A phenylalanine near the start of a helix is the most distinctive residue of the site studied here, on a STAS/SEC14 domain-containing protein from Hymenobacter. Its helix also carries leucines, an arginine and a histidine, and a strand runs nearby. The binder is a helical minibinder of 91 residues. Nothing here rests on measurement, since structures and effects on binding alike are computed.

Target sequence: MMVTSVAIPVGSFKNEAAHLSIHPAGFLHLTWLPGSASGAATRAVFEYILHALHALGYSKVLSDQRQMVPPSNEDTAWYVLDWLPRAAEQGYRYGALVSANHLFARLALHSISQQAMRQSTLVYQHFDREDVAIDWLLAQQ

Starting binder sequence: MSEKEFRKKVAKKLEETVDALENQDEDKAEEKYEDLLKFIKKSGLSKEEKAKTIEEMIEEAEQNPDDDPDKEALIVIRNLLEMAIEALENE

Predicted starting complex, target first:
């Protein structure tokens, strides 16, 4: 007897931390919202990304970080130690990051992306403009 | 402008940014870092010459011992320089 699980439909997602949509060109389009979202809301975004990447077979995320504040140390540790290995195993490969407006957030997020690339096969690239980020992302194989 | 002069001015503006960050003066740190990026953009060197010099500065920041009391500042310096070279490449 085969055990069937209930699949969660894949579509747009939003909470207090971020909005996520499925871009017709084959990537997830993530927009982070201003302010300090709870750790639970932030982690829910990342769990939905995994669900969506898996369901769609996608390997590419555009992450608009322009309005982000620096993430907490706890959320950073969870992202690097828990989420990132699971995402890489599922085939997440390329992240185009539209850089945060505030320097402290930009510095923290840059450091996190560099650490992620040292510990995995992920490729992150930072951009000042979303259109350039999208062009780069679509050129990746 | 010479590559040596470019490097000195980048280092000075970077020092000003790091000083503001160490004082936790977020507005001043952002102002000083934007001054650095504007200087890099407007300097008369080619993009390739600018990138080469900044990459050399990154390599120097990476060579300090792990127990150096300035290690945290050097990590910040490395990240700021990496961000600057990415901004240059996105022009």
């Amino acid at each position: 007897m085969m055990v069937t699980s209930v699949a969660i439909p894949v579509g747009s997602f939003k909470n207090e931390a971020a909005h996520l949509s499925i871009h017709p060109a084959g990537f997830l389009h993530l927009t982070w919202l201003p302010g300090s979202a709870s750790g639970a809301a932030t982690r829910a975004v990342f769990e939905y990304i995994l669900h969506a990447l898996h369901a769609l077979g996608y390997s590419k995320v555009l992450s608009d970080q322009r309005q982000m504040v620096p993430p907490s140390n706890e959320d950073t540790a969870w992202y690097v130690l828990d989420w990132l290995p699971r995402a890489a195993e599922q085939g997440y490969r390329y992240g185009a990051l539209v850089s945060a407006n505030h320097l402290f957030a930009r510095l923290a997020l840059h450091s996190i992306s560099q650490q992620a690339m040292r510990q995995s096969t992920l490729v992150y690239q930072h951009f000042d403009r979303e259109d350039v980020a999208i062009d780069w992302l679509l050129a990746q194989q | 402008m010479s590559e040596k002069e470019f490097r000195k001015k980048v280092a000075k503006k970077l020092e000003e940014t790091v000083d503001a960050l160490e004082n936790q003066d977020e507005d001043k740190a952002e102002e000083k870092y934007e001054d650095l990026l504007k200087f890099i953009k407007k300097s008369g060197l080619s993009k390739e010459e600018k990138a080469k010099t900044i990459e050399e500065m990154i390599e120097e920041a990476e060579q300090n011992p792990d127990d150096d009391p300035d290690k945290e500042a050097l990590i910040v310096i490395r990240n700021l320089l990496e961000m600057a070279i990415e901004a240059l490449e996105n022009e």

That phenylalanine is the target's F104, and binder residues L21 and E26 initially rest against it. The binder's second helix meets L103 and R106, while its fourth lies along L107 and H110 and reaches the strand at H126. Throughout, residues numbered above 100 belong to the target and all others to the binder. Each variant is made from, and compared with, the working design, meaning the best one so far.

## Variant 1: E30L

E30, in the binder's second helix, only grazes the target's N101, H102 and L103. E30L is predicted to weaken binding greatly. The variant cannot be placed reliably on the target and is set aside. The first turn of a helix exposes polar backbone groups, so leucine may be a poor neighbour here despite the hydrophobic L103 close by.

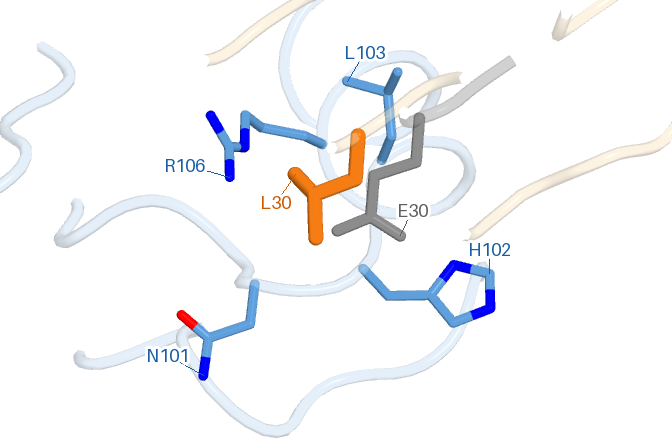
E30L near target N101, H102, L103 and R106, with the old side chain gray, the new one orange and target residues blue. Dashes in these pictures mark polar contacts in a single prediction; the text goes by what most predictions agree on, which may be fewer bonds.

## Variant 2: E82N+E86P+E89D

All three glutamates lie in the fourth helix. E82 and E86 hydrogen-bond to the target's H110, E86 also leans on H126, and E89 has no lasting partner. Following these substitutions, predicted binding is sharply reduced, and no dependable binding mode remains. Proline disrupts helices and is a natural suspect, but its effect cannot be separated from the shortening of the other two side chains.

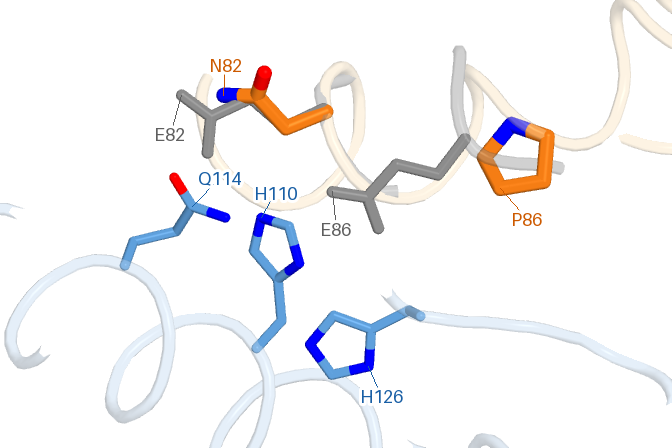
E86P and E82N beside target H110, Q114 and H126, with the variant overlaid on the earlier design's pose.

## Variant 3: A84E+E86Q

A84 makes no persistent contact with the target, whereas its fourth-helix neighbour E86 engages H110 and H126. Of the working design and this variant, the better predicted binder is the working design, by a wide margin. The variant's position on the target is uncertain. A large charged residue in place of alanine could disturb the binder's own packing, although the pair does not reveal which substitution is responsible.

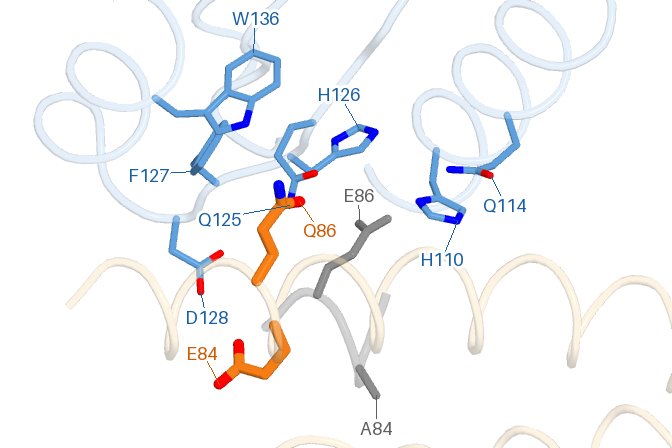
E86Q and A84E near target H110, Q125, H126 and D128, with the variant superimposed on the earlier design's pose.

## Variant 4: E30K

This substitution reverses the charge of the glutamate that brushes the target's N101, H102 and L103. E30K greatly weakens predicted binding, leaving no credible complex. The start of a helix tends to favor negative or hydrogen-bond-accepting groups, and the failure of both lysine and leucine suggests that position 30 needs a side-chain oxygen.

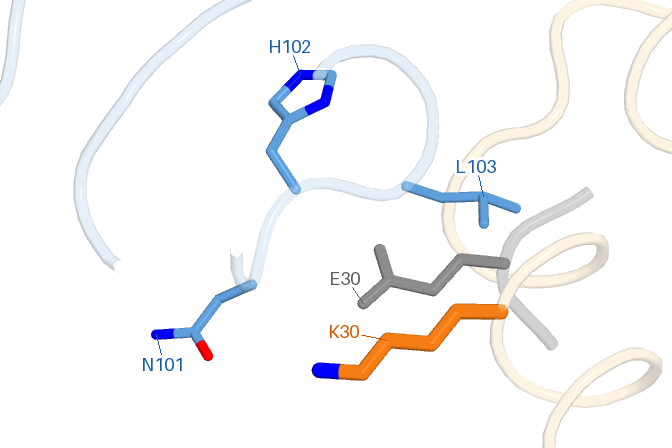
E30K next to target N101, H102 and L103.

## Variant 5: N79K+N90Y

In the fourth helix, N79 nestles against the target's L107, H110 and S111, and N90 hydrogen-bonds to the backbone of H126. With N79K+N90Y, computed binding is much reduced, and the binder finds no settled orientation. Lysine may crowd the target helix, or tyrosine may forfeit the bond to the strand, and either could account for the loss.

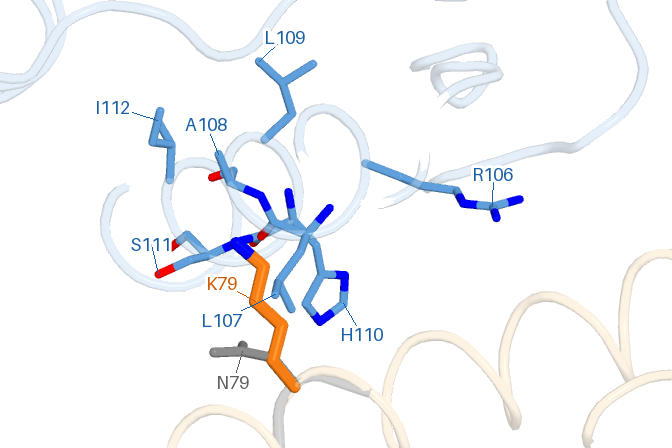
N79K along target L107, H110 and S111, with the variant laid over the earlier design's pose.

## Variant 6: N79Y

Here only N79, the asparagine against the target's L107, H110 and S111, is replaced. Between the working design and N79Y, the prediction strongly favors the working design. No trustworthy arrangement emerges for the variant. Taken with the lysine variant, this suggests little room for a large side chain where the helices meet.

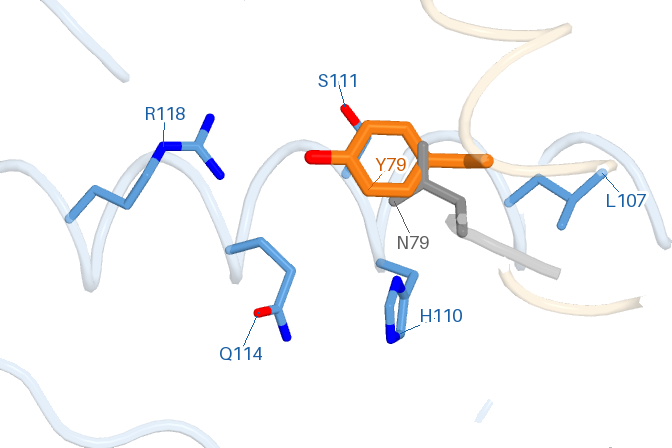
N79Y among target L107, H110, S111, Q114 and R118.

## Variant 7: E30T+L37R

Both positions are in the second helix, where E30 skims the target's N101 to L103 and L37 has no regular contact with the target. E30T+L37R improves predicted binding and becomes the working design.

T30 hydrogen-bonds to the backbone of L103, consistent with a preference for oxygen at this position. R37 forms a salt bridge with the target's D128, although it also approaches the like-charged R106. Elsewhere, L80 gains contact with L103, E86 bonds to the H126 backbone and N90 bonds to Q125. R78 moves away from the target's similarly charged R118, and E82 keeps its hydrogen bond to H110 but no longer lies against it. The binder appears to settle toward the strand, and neither substitution can take the credit alone.

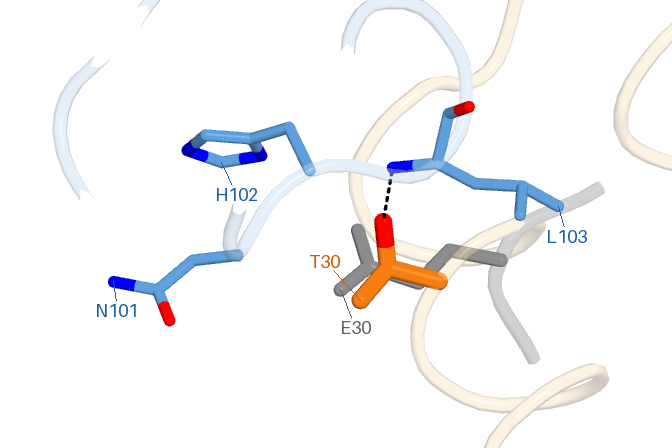
E30T beside target N101, H102 and L103.

## Variant 8: N79D

In the new working design, N79 rests against the target's H110. Following N79D, predicted binding is enhanced, and the substitution is carried forward. D79 keeps that contact, while E86 gains one with Q125. Aspartate preserves the compact shape that lysine and tyrosine lack, and its charge may suit the neighbouring histidine, though no new bond at position 79 confirms this.

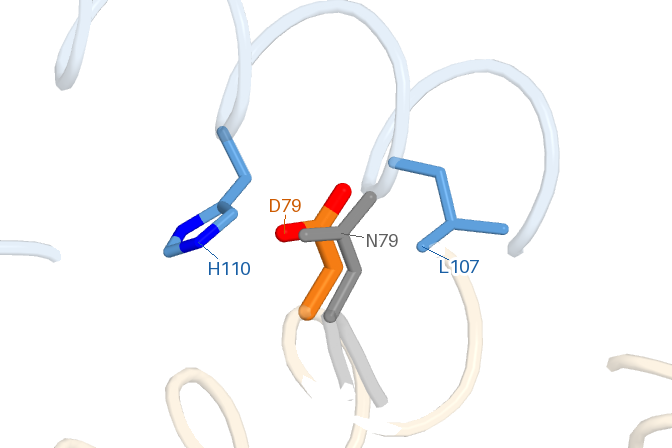
D79, from N79D, with target L107 and H110.

## Variant 9: E82D+E86R

E82 hydrogen-bonds to the target's H110, while E86 lies against Q125 and H126 and bonds to the H126 backbone. Of the two designs, the one expected to bind better is the working design. D82 retains the bond to H110, but R86 makes only glancing contact with H110, Q114 and Q125. The lost attachment to the strand is the likelier cause, since arginine cannot accept a hydrogen bond as glutamate does.

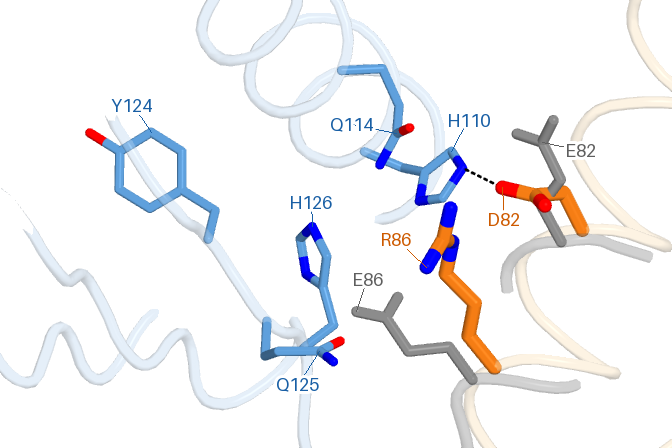
E86R and E82D near target H110, Q114, Q125 and H126.

## Variant 10: L21I+E34I+E86D

L21, in the first helix, touches the target's L103, F104 and L107. E34, in the second, forms a salt bridge with R106, and E86 holds Q125 and H126. The combination is predicted to weaken binding severely. I21 keeps L103 and F104 but loses L107, I34 has no stable partner, and the shorter D86 scarcely reaches the strand. Losing both the salt bridge and the backbone bond probably matters, but the individual costs are unknown.

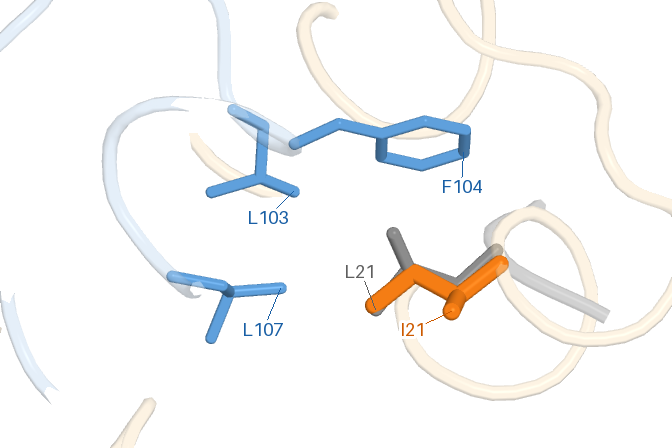
L21I against target L103, F104 and L107.

## Variant 11: Q24R+R37E+L80A

The loop residue Q24 lightly touches the target's F104, R37 pairs with D128 close to R106, and L80 in the fourth helix covers L103 and L107. After these substitutions, modelled binding is greatly reduced, with no well-defined complex. Glutamate at 37 would turn attraction to D128 into repulsion, and alanine at 80 would leave a hydrophobic gap, so there is more than one plausible cause.

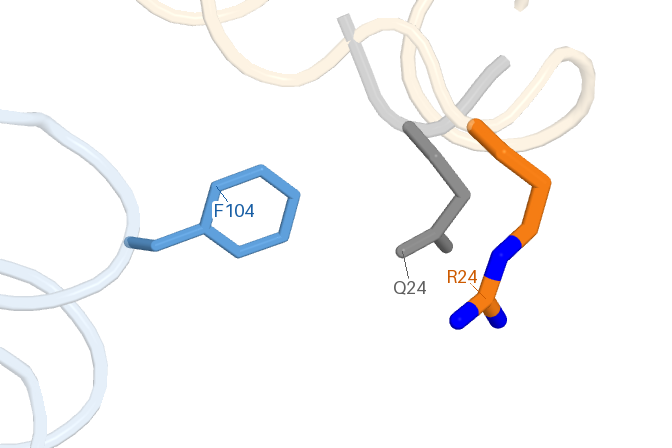
Q24R near target F104, with the variant superimposed on the earlier design's pose.

## Variant 12: Y33K+A87K+E91K

Y33, in the second helix, lies against the target's L103 and R106. A87 just reaches D128, and the terminal E91 stays clear of the target. Of the working design and the triple-lysine variant, the working design is by far the better predicted binder. The variant has no reliable placement. Replacing an aromatic surface with a positive charge beside R106 seems the most likely problem, though Y33K is not tested alone.

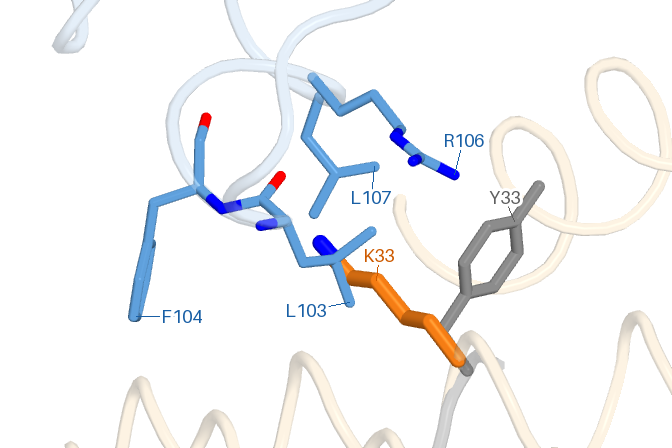
Y33K facing target L103, F104, R106 and L107, with the variant overlaid on the earlier design's pose.

## Variant 13: E91D

E91, the binder's last residue, has no sustained contact with the target. E91D weakens predicted binding and is not kept. The aspartate carries the same charge and is equally uninvolved, so the contacts offer no explanation.

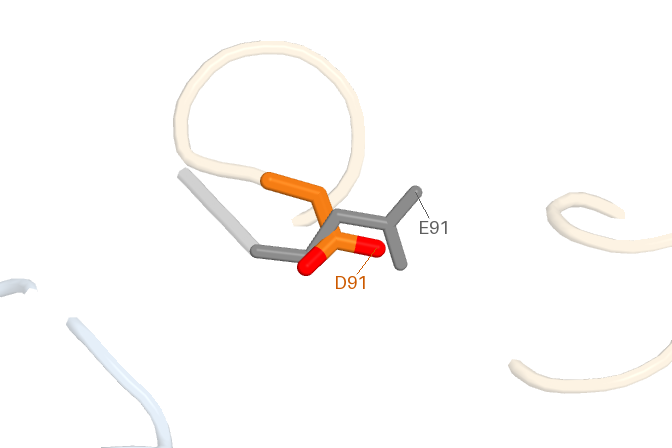
E91D, with no target residue near enough to be drawn.

## Variant 14: N64D

N64 sits in a binder loop away from the interface. Following N64D, computed binding is reduced, and the working design stands. D64 does not engage the target either. E86 loses its contact with Q125, but how a distant substitution would cause this is unclear.

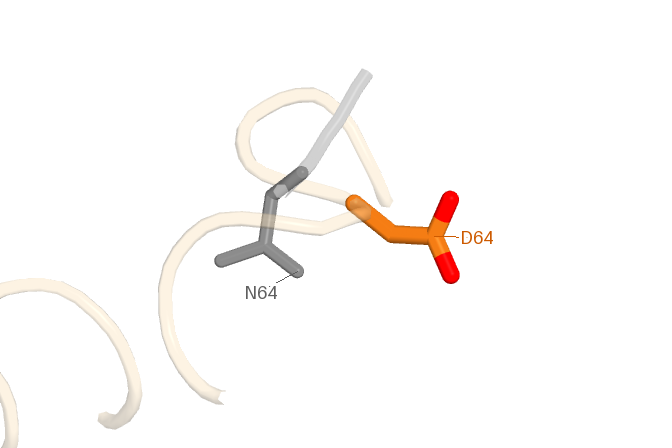
N64D, with no target residue within drawing range.

## Variant 15: L21V+E86Q+A87S

L21 spans the target's L103, F104 and L107, E86 contacts Q125 and bonds to the H126 backbone, and A87 sits at the edge of D128. Of the working design and this variant, the better predicted binder is the variant, which takes its place.

V21 touches only F104. Q86 gives up Q125 but keeps both the contact with H126 and the bond to its backbone, and S87 adds a hydrogen bond to D128. That bond is a plausible source of the gain, although no variant isolates it. Glutamine has the reach of glutamate and is evidently tolerated here, which shifts suspicion in variant 3 toward A84E.

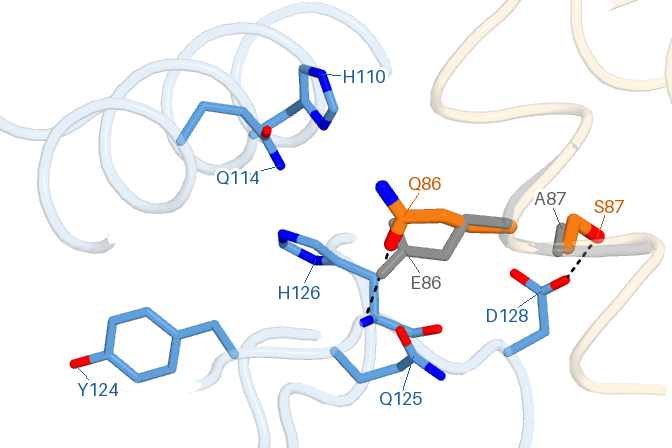
E86Q and A87S near target H110, Q125, H126 and D128.

## Variant 16: E26Q+L80I+E82K

E26, in the second helix, lies against the target's H102 and F104 and hydrogen-bonds to the backbone of L103 and F104. L80 contacts L103 and L107, and E82 bonds to H110. E26Q+L80I+E82K is predicted to weaken binding markedly, and the variant cannot be positioned with confidence. Neutralising E26 may loosen its hold on the start of the target helix, but the altered shape at 80 and the reversed charge at 82 could also contribute.

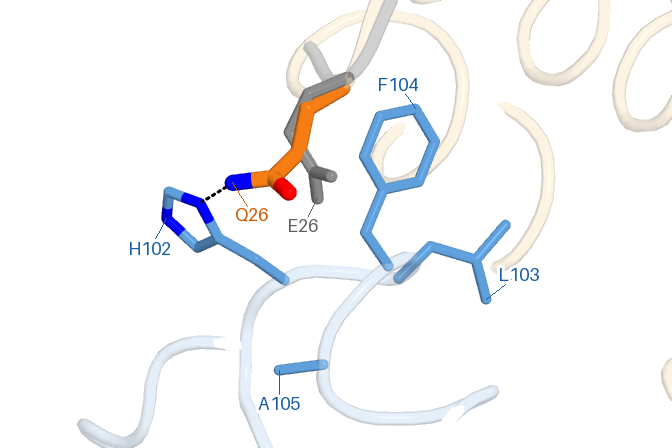
E26Q at target H102, L103, F104 and A105.

## What the target asks of a binder

The best design is variant 15, which carries L21V+E30T+L37R+N79D+E86Q+A87S. It is predicted to bind far better than the starting design, with a confidently modelled interface.

Final binder sequence: MSEKEFRKKVAKKLEETVDAVENQDEDKATEKYEDLRKFIKKSGLSKEEKAKTIEEMIEEAEQNPDDDPDKEALIVIRDLLEMAIQSLENE

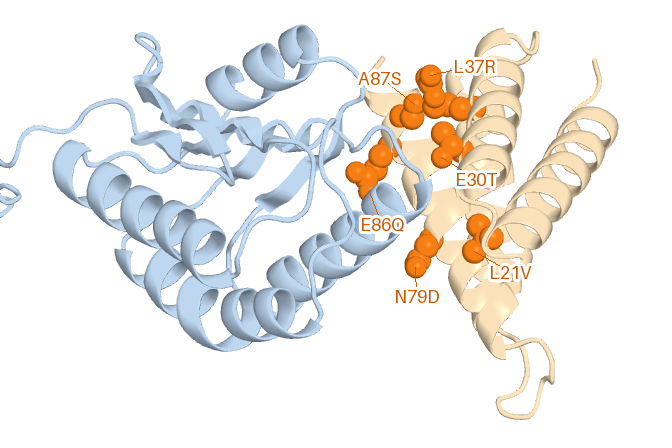
The final complex, with the target pale blue, the binder pale orange and side chains that differ from the start as orange spheres.

The predictions favor a hydrophobic centre with well-placed polar groups around it. Binder residues V21, A29, Y33, L80 and M83 cover the target's L103, F104 and L107. At the start of that target helix, E26 and T30 offer oxygens to the backbone. Charges are matched, with E34 paired to R106 and R37 to D128, which also bonds to the small, polar S87. Target H110 is best served by a compact aspartate at 79 and an acidic side chain at 82. Along the strand, the favored residues are a glutamine or glutamate at 86, long enough to reach the H126 backbone, and an asparagine at 90 meeting Q125, H126 and F127.

The clearest things to avoid are leucine or lysine at 30 and a bulky ring at 79. Evidence from combined substitutions also argues, less firmly, against proline, arginine or aspartate at 86, against removing the salt bridges, and against stripping hydrophobic surface from 33 or 80. Even positions away from the target need care, since aspartate at either 64 or 91 lowers predicted binding.